Designing a minibinder against a nematode F-box associated protein

A methionine on a strand of the target lies under a cluster of binder side chains, with a phenylalanine two positions along. This site belongs to an F-box associated domain-containing protein from Caenorhabditis nigoni, and the binder is a 64-residue miniprotein.

Target sequence: MFNWISTRQKSVKKFDLLLNHIKDSDLNYFFENIKVTDTLEMNVLPSLEYRPQCCQQLDTIDCQNVFWWRVEHFLMFDCRKIMLEDTHLTNDNIVWLLECWMDGSGLKRLQKMAINGNNLNRNVIVRKVKHILLDREAISAMSESVIPEIADGGAMIEREDGVKAIIPFILPGRMVFRQFELYVLDKPNQQE

Starting binder: MREEIIEKIKELIRIQEELIAENGATENSVKNLKRLKDYLKAYKAGEIPDEIILYKLGEFQIVE

Co-folded model of the target and the binder:
Amino acid sequence: MFNWISTRQKSVKKFDLLLNHIKDSDLNYFFENIKVTDTLEMNVLPSLEYRPQCCQQLDTIDCQNVFWWRVEHFLMFDCRKIMLEDTHLTNDNIVWLLECWMDGSGLKRLQKMAINGNNLNRNVIVRKVKHILLDREAISAMSESVIPEIADGGAMIEREDGVKAIIPFILPGRMVFRQFELYVLDKPNQQE
Amino acid sequence: MREEIIEKIKELIRIQEELIAENGATENSVKNLKRLKDYLKAYKAGEIPDEIILYKLGEFQIVE
Repeated sequence: MFNWISTRQKSVKKFDLLLNHIKDSDLNYFFENIKVTDTLEMNVLPSLEYRPQCCQQLDTIDCQNVFWWRVEHFLMFDCRKIMLEDTHLTNDNIVWLLECWMDGSGLKRLQKMAINGNNLNRNVIVRKVKHILLDREAISAMSESVIPEIADGGAMIEREDGVKAIIPFILPGRMVFRQFELYVLDKPNQQE
Repeated sequence: MREEIIEKIKELIRIQEELIAENGATENSVKNLKRLKDYLKAYKAGEIPDEIILYKLGEFQIVE
């Protein structure tokens, strides 16, 4: 009943889709007709070949089963916080995104990125971008914000305007996701 | 195949539990354990196709 929401509300702040089989046409209808102003959480399974025809800009996206997510969708959604599971993204896709962020051509609102995918290797990605390795003490000296995920250090990258972001270390002796994470240290100014 | 997948999920659960016992719990290890238990429950309920659950399980790795 997405149509009911569209006709009664131009937007919703938060929208949750549960794990269900969904027709690609119904998911397209959702993206075309329901505006989510803040947070979209999705755990739906469209076809493996799903290709959205329309995307909308939000603050936060947190989605599972996003096998269909392509690198260009990051720029189209242009979120502040992006958490994606089950992507088919590659290391080179992530490197390209990081280069877009660093040169200021995209992802200007980004604060946090956590991208899972069976093809991802954080260390390969880090080796392909300009970075500085920081330990716990360097992170503590650099940021007054408490971000537990980077507390033990990581690789720092820098945007052309001086904004810094940290790619946290992976600690040995752990079971982890094949994942890429990025935490931007400085927040962009909010519109008044 | 169904029983083999169930045993693979259970094996990852046991590995994660062993790592917690050996090295202590972290926020990530607790989240991973919950995720794997949720996968087991959802897969047994027929909510996740085989090719999808196999991809999800391949997203975990042991860091040496």

All structures and binding changes here are computed predictions, and none has been checked by measurement.

At the start, the binder's first two helices meet the target's M175 and F177. Its third helix lies against F67 and the loops bearing D86 and N118, and its final strand pairs with the target backbone around V176. Substitutions always refer to the binder, and each variant is made from, and compared with, the best design so far.

Variant 1. What do A42Q in the second helix and G58Q in the third do together? Result: The pair is computed to be favorable and is kept. G58 only grazes the target, whereas Q58 hydrogen-bonds to the target's N118 and, through its backbone, to R178. Q42 merely brushes the target's N43. The new bonds are a plausible cause, though neither substitution is tested alone.

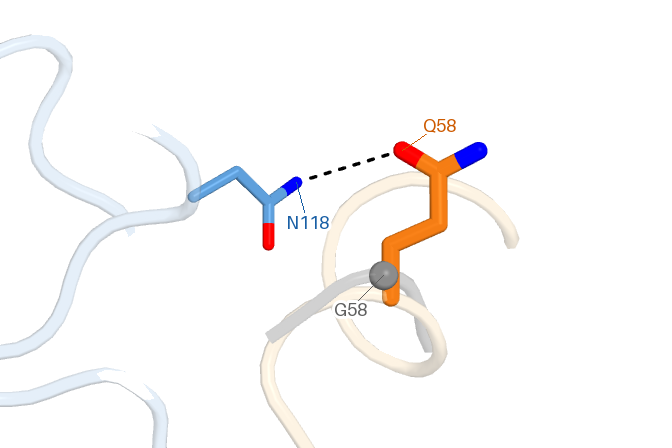
G58Q beside the target's N118, with the old side chain gray, the new one orange and target residues blue. Only one of the repeated predictions is pictured each time, with dashes for its possible hydrogen bonds; the text follows the consensus of the predictions, so the two can differ.

Variant 2. What follows from K56R in the third helix and F60M in the loop after it? Result: The change is computed to be strongly unfavorable, and no reliable bound arrangement emerges. Beforehand, K56 bonds to the target's N65 and forms a salt bridge with D86, while F60 rests on M175 and F177. Disturbing both patches may be too much.

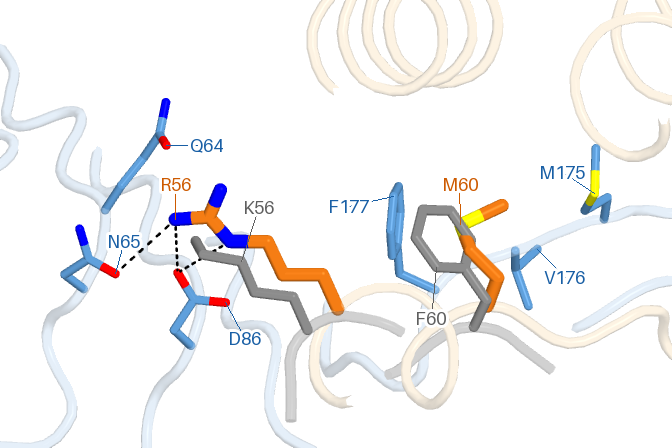
K56R and F60M with the target's N65, D86, M175 and F177.

Variant 3. How does K31Y, in the second helix, fare? Result: This substitution is computed to be favorable and carries forward. The lysine has no lasting contact, while the tyrosine lies against the target's F177 and R178 and hydrogen-bonds to E85. The binder's N28 also gains bonds to R178 and E181, although backbone bonds from Q58 and E59 to R178 disappear. An uncharged side chain may suit the neighborhood of R178 better than lysine does.

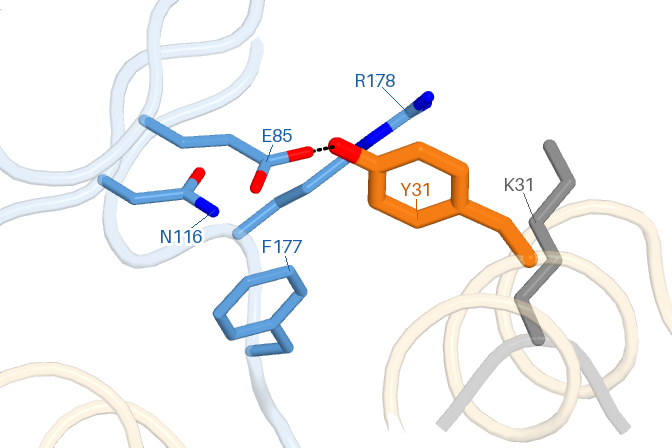
K31Y with the target's E85, F177 and R178.

Variant 4. What if the third helix takes I52R and E59R? Result: Together they are computed to be strongly unfavorable. I52 packs on the target's L45 and F67, and R52 trades that for a bond to N65. R59 removes a negative charge near the target's D86 but loses the glutamate's bonds to the backbone of D86 and G117. Either loss could contribute.

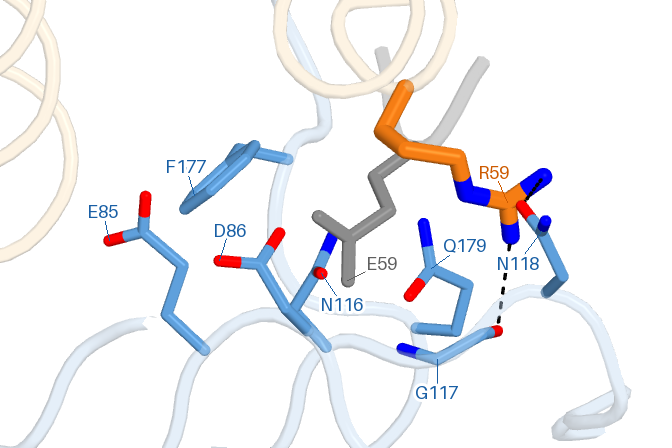
E59R with the target's D86, N116, G117, N118 and F177.

Variant 5. What is the effect of L12Y in the first helix? Result: Tyrosine here is computed to be unfavorable. Both side chains pack on the target's M175, so the contacts offer no explanation.

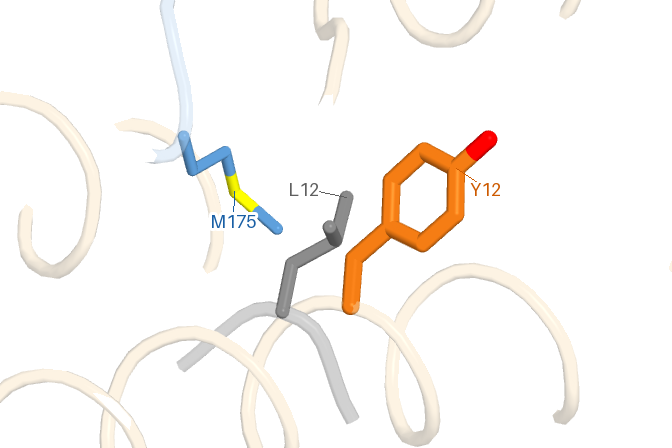
L12Y next to the target's M175.

Variant 6. What about L19F and E27Y, in the first and second helices? Result: The combination is computed to be unfavorable. Position 19 shifts its packing from the target's R174 to G173. Y27 still touches the target's E149, now without charge repulsion, but the binder's N28 loses its bonds to R178 and E181. The rings may displace their neighbors.

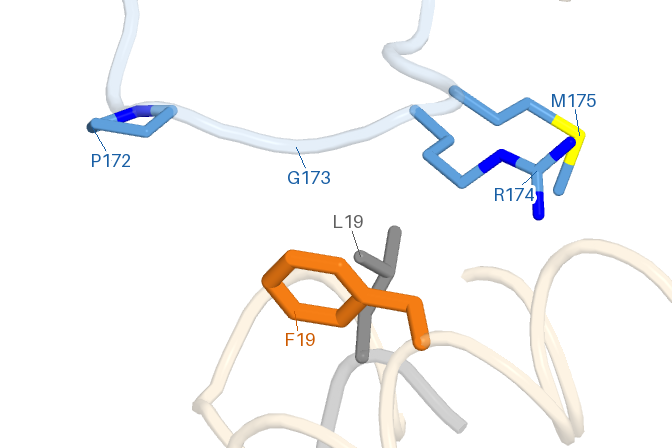
L19F with the target's P172, G173, R174 and M175.

Variant 7. How does the design respond to K56L with I62E in the final strand? Result: These are computed to be strongly unfavorable, leaving no trustworthy model of the complex. Leucine cannot reproduce the lysine's salt bridge to the target's D86, and glutamate puts a charge where isoleucine packs on M175. Both are plausible liabilities.

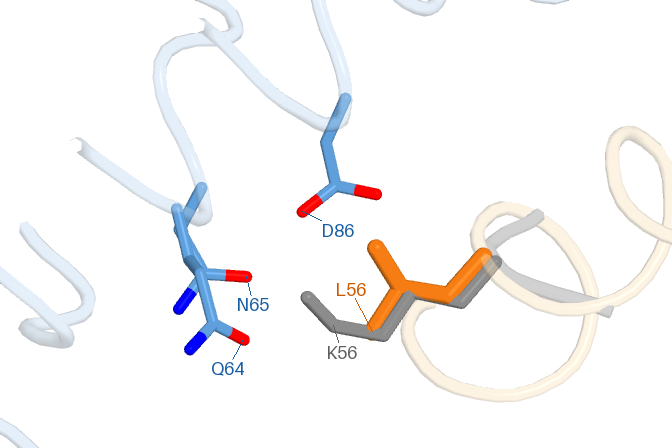
K56L laid onto the earlier design's pose, with the target's Q64, N65 and D86.

Variant 8. What comes of N32E in the second helix plus F60I? Result: The effect is computed to be strongly unfavorable. N32 bonds to the backbone of the target's M175, whereas E32 only packs on F177. I60 retains the phenylalanine's partners, but the binder's Y31 loses hold of E85 and F177. The fit around F177 seems disturbed, by either substitution or both.

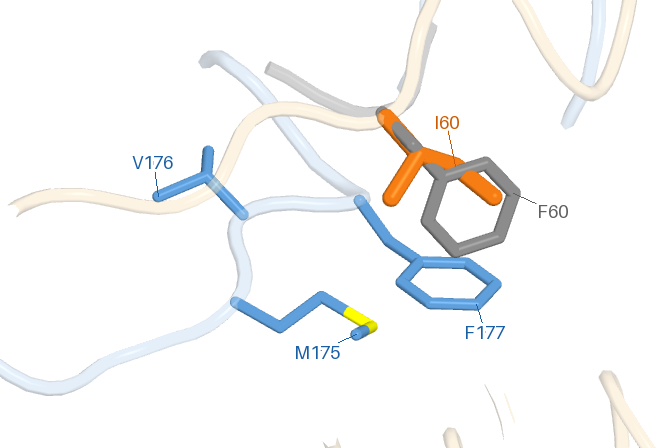
F60I with the target's M175, V176 and F177.

Variant 9. Where do L19Y and the third-helix substitution Y55L lead? Result: This variant is computed to be strongly unfavorable and cannot be placed on the target with confidence. L19 packs on the target's R174, while Y55 sits among F67, D86, H88 and N118 and bonds to the backbone of T87 and N118. Leucine lacks that ring and hydroxyl, though the added bulk at 19 may also matter.

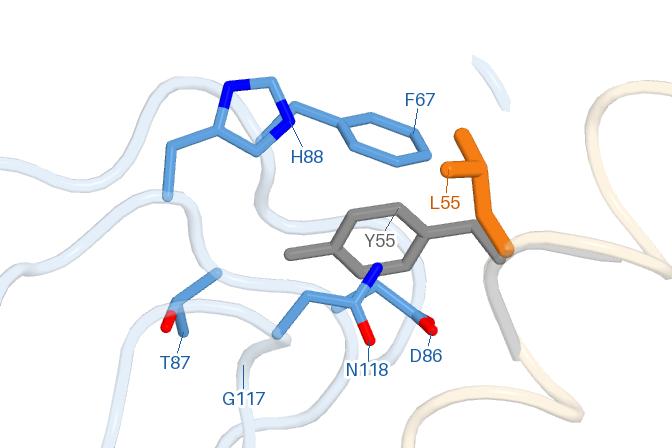
Y55L with the target's F67, D86, T87, H88 and N118.

Variant 10. What happens with E27S and E59Q? Result: The two are computed to be favorable, and both are retained. Each glutamate sits near a target acid, E27 by E149 and E59 by D86. S27 and Q59 hydrogen-bond to those same acids, and Q59 preserves the bonds to the backbone of D86 and G117. Turning repulsion into hydrogen bonding probably helps, though the credit cannot be divided.

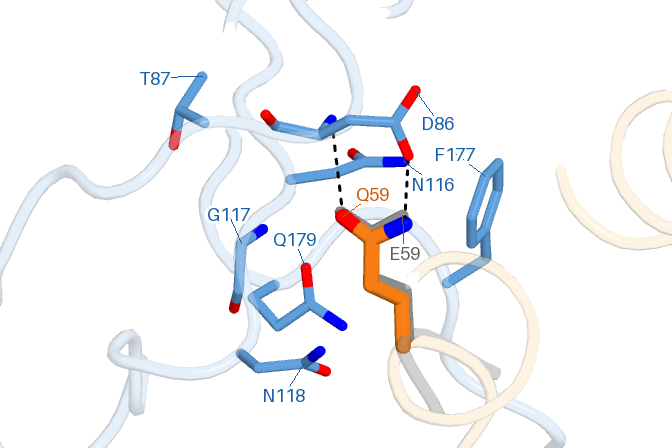
E59Q with the target's D86, G117, N118 and F177.

Variant 11. What do the second-helix neighbors R35A and L36M bring? Result: The exchange is computed to be unfavorable. R35 forms a salt bridge with the target's E85 and packs on Q64 and F177, while alanine scarcely reaches F177. M36 meets the target's M175 more fully than leucine does, apparently without making up the loss.

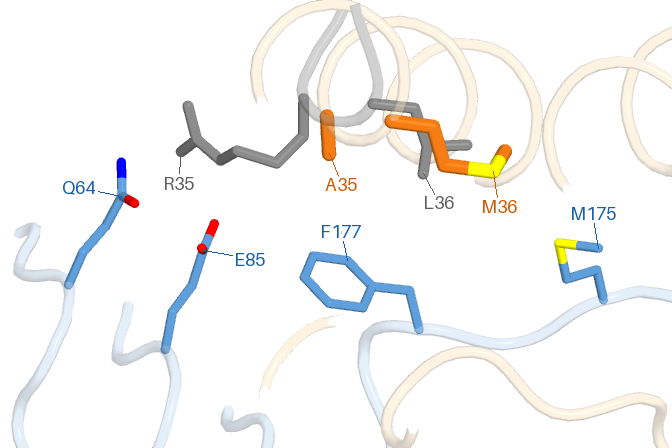
R35A and L36M with the target's Q64, E85, M175 and F177.

Variant 12. What does F60Y do by itself? Result: The added hydroxyl is computed to be unfavorable. The ring still packs on the target's M175 and F177, but the binder's R35 leaves F177 and N28 loses its bond to R178. This suggests a spot closely fitted to phenylalanine.

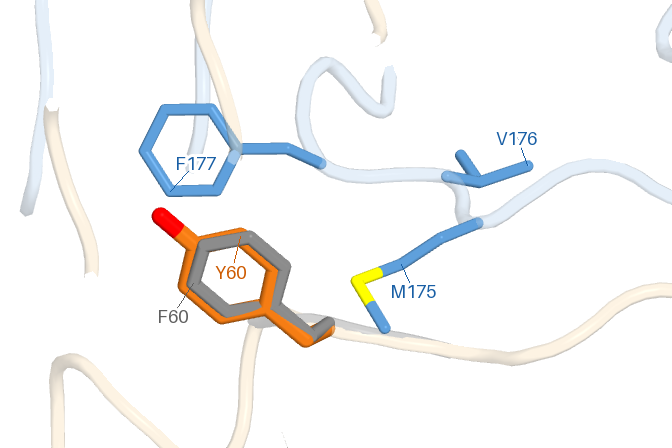
F60Y with the target's M175, V176 and F177.

Variant 13. How do Y31L and Q42V compare with the best design so far? Result: They are computed to be about neutral and are not adopted. L31 gives up the bond to the target's E85 and only skims F177 and R178, while neither residue at 42 holds a contact. The tyrosine's contacts thus seem dispensable here, so the gain in variant 3 may owe something to removing lysine.

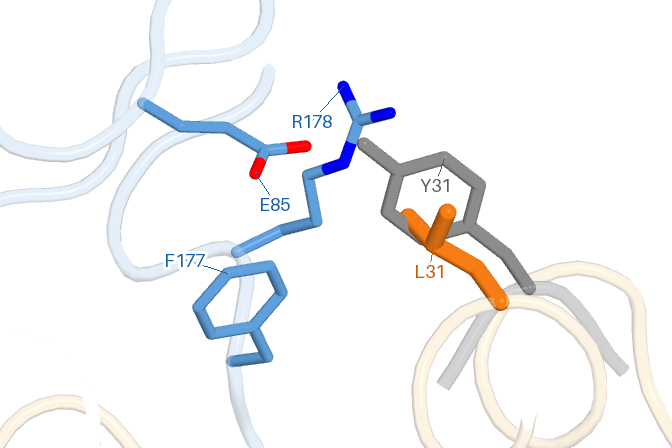
Y31L with the target's E85, F177 and R178.

Variant 14. What about K56R alongside T26S, in the loop before the second helix? Result: This pairing is computed to be unfavorable. R56 keeps the salt bridge to the target's D86 but bonds to Q64 instead of N65. S26 loses a faint touch on R174, and the binder's N28 lets go of R178 and E181. Positive charge alone may not suffice at 56, although T26S could be responsible.

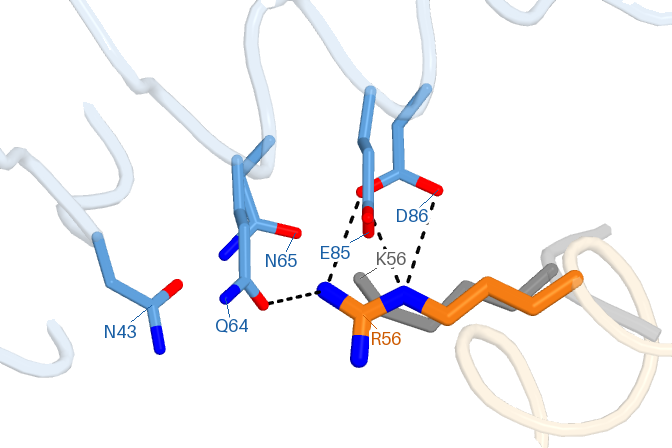
K56R with the target's Q64, N65 and D86.

Variant 15. What is the outcome of Y31E with Y55F? Result: The double substitution is computed to be unfavorable. E31 loses the tyrosine's hold on the target's E85, F177 and R178. F55 keeps the ring packing but none of the hydrogen bonds to T87 and N118. Since leucine is tolerated at 31, the new charge or the missing hydroxyl at 55 is a likelier cause than the lost ring.

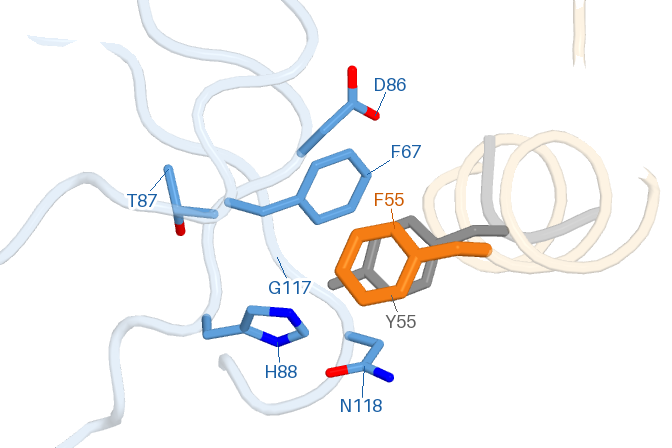
Y55F with the target's F67, D86, T87, H88 and N118.

Variant 16. What if F60W accompanies E47R, in the loop before the third helix? Result: The two are computed to be strongly unfavorable. Position 47 goes from no stable contact to brushing the target's N20. W60 still meets M175 and F177, but the binder's R35 again leaves F177. Crowding by the larger ring is possible, though the contacts hardly account for so large a drop.

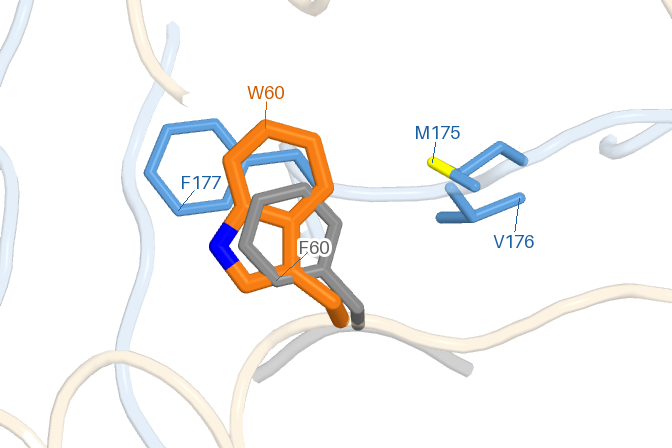
F60W with the target's M175, V176 and F177.

Variant 17. How does S27N fare together with F60Y? Result: This variant is computed to be unfavorable. N27 bonds to the target's E149 as serine does, and Y60 keeps the packing on M175 and F177. The contacts lost in variant 12 vanish again, pointing toward the tyrosine.

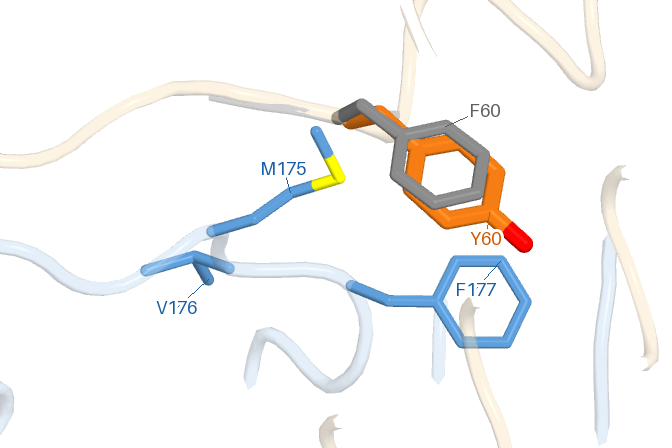
F60Y beside the target's M175, V176 and F177.

The best design overall is variant 10, carrying E27S, K31Y, A42Q, G58Q and E59Q. It is computed to be far more favorable than the start, and its interface is predicted with confidence.

Final binder: MREEIIEKIKELIRIQEELIAENGATSNSVYNLKRLKDYLKQYKAGEIPDEIILYKLQQFQIVE

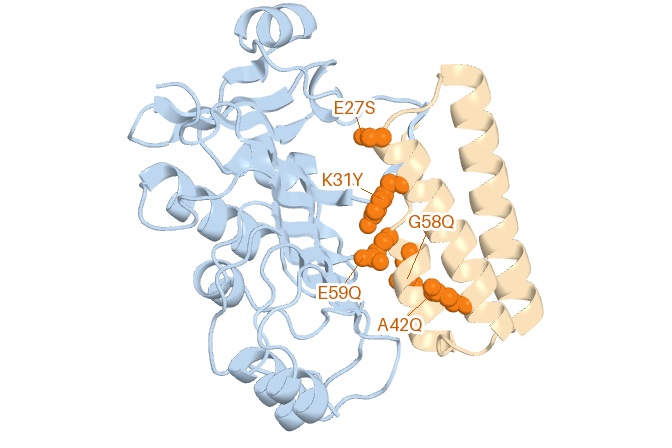
The final complex, with the target pale blue, the binder pale orange and side chains that differ from the start as orange spheres.

What does this target want? The predictions favor covering its M175 with the binder's L12, I15, Q16 and I62, and spanning M175 and F177 with phenylalanine at 60. Every variant replacing that phenylalanine fares worse, though only tyrosine is tested alone. The best model also retains N32's bond to the M175 backbone and the strand pairing of Q61 and V63.

Around the target's acids, the predictions favor the binder's R35 against E85 and K56 against D86, with neutral hydrogen-bonding side chains at 27 and 59. They also favor tyrosine at 55 for its ring and hydroxyl, isoleucine at 52 on F67, glutamine at 58 beside N118, and an uncharged tyrosine or leucine at 31. Much of this rests on paired substitutions. On that evidence, avoid acids facing the target's E149 and D86, new charges at binder positions 31, 32, 52 and 62, and aromatic rings at 12 and 19.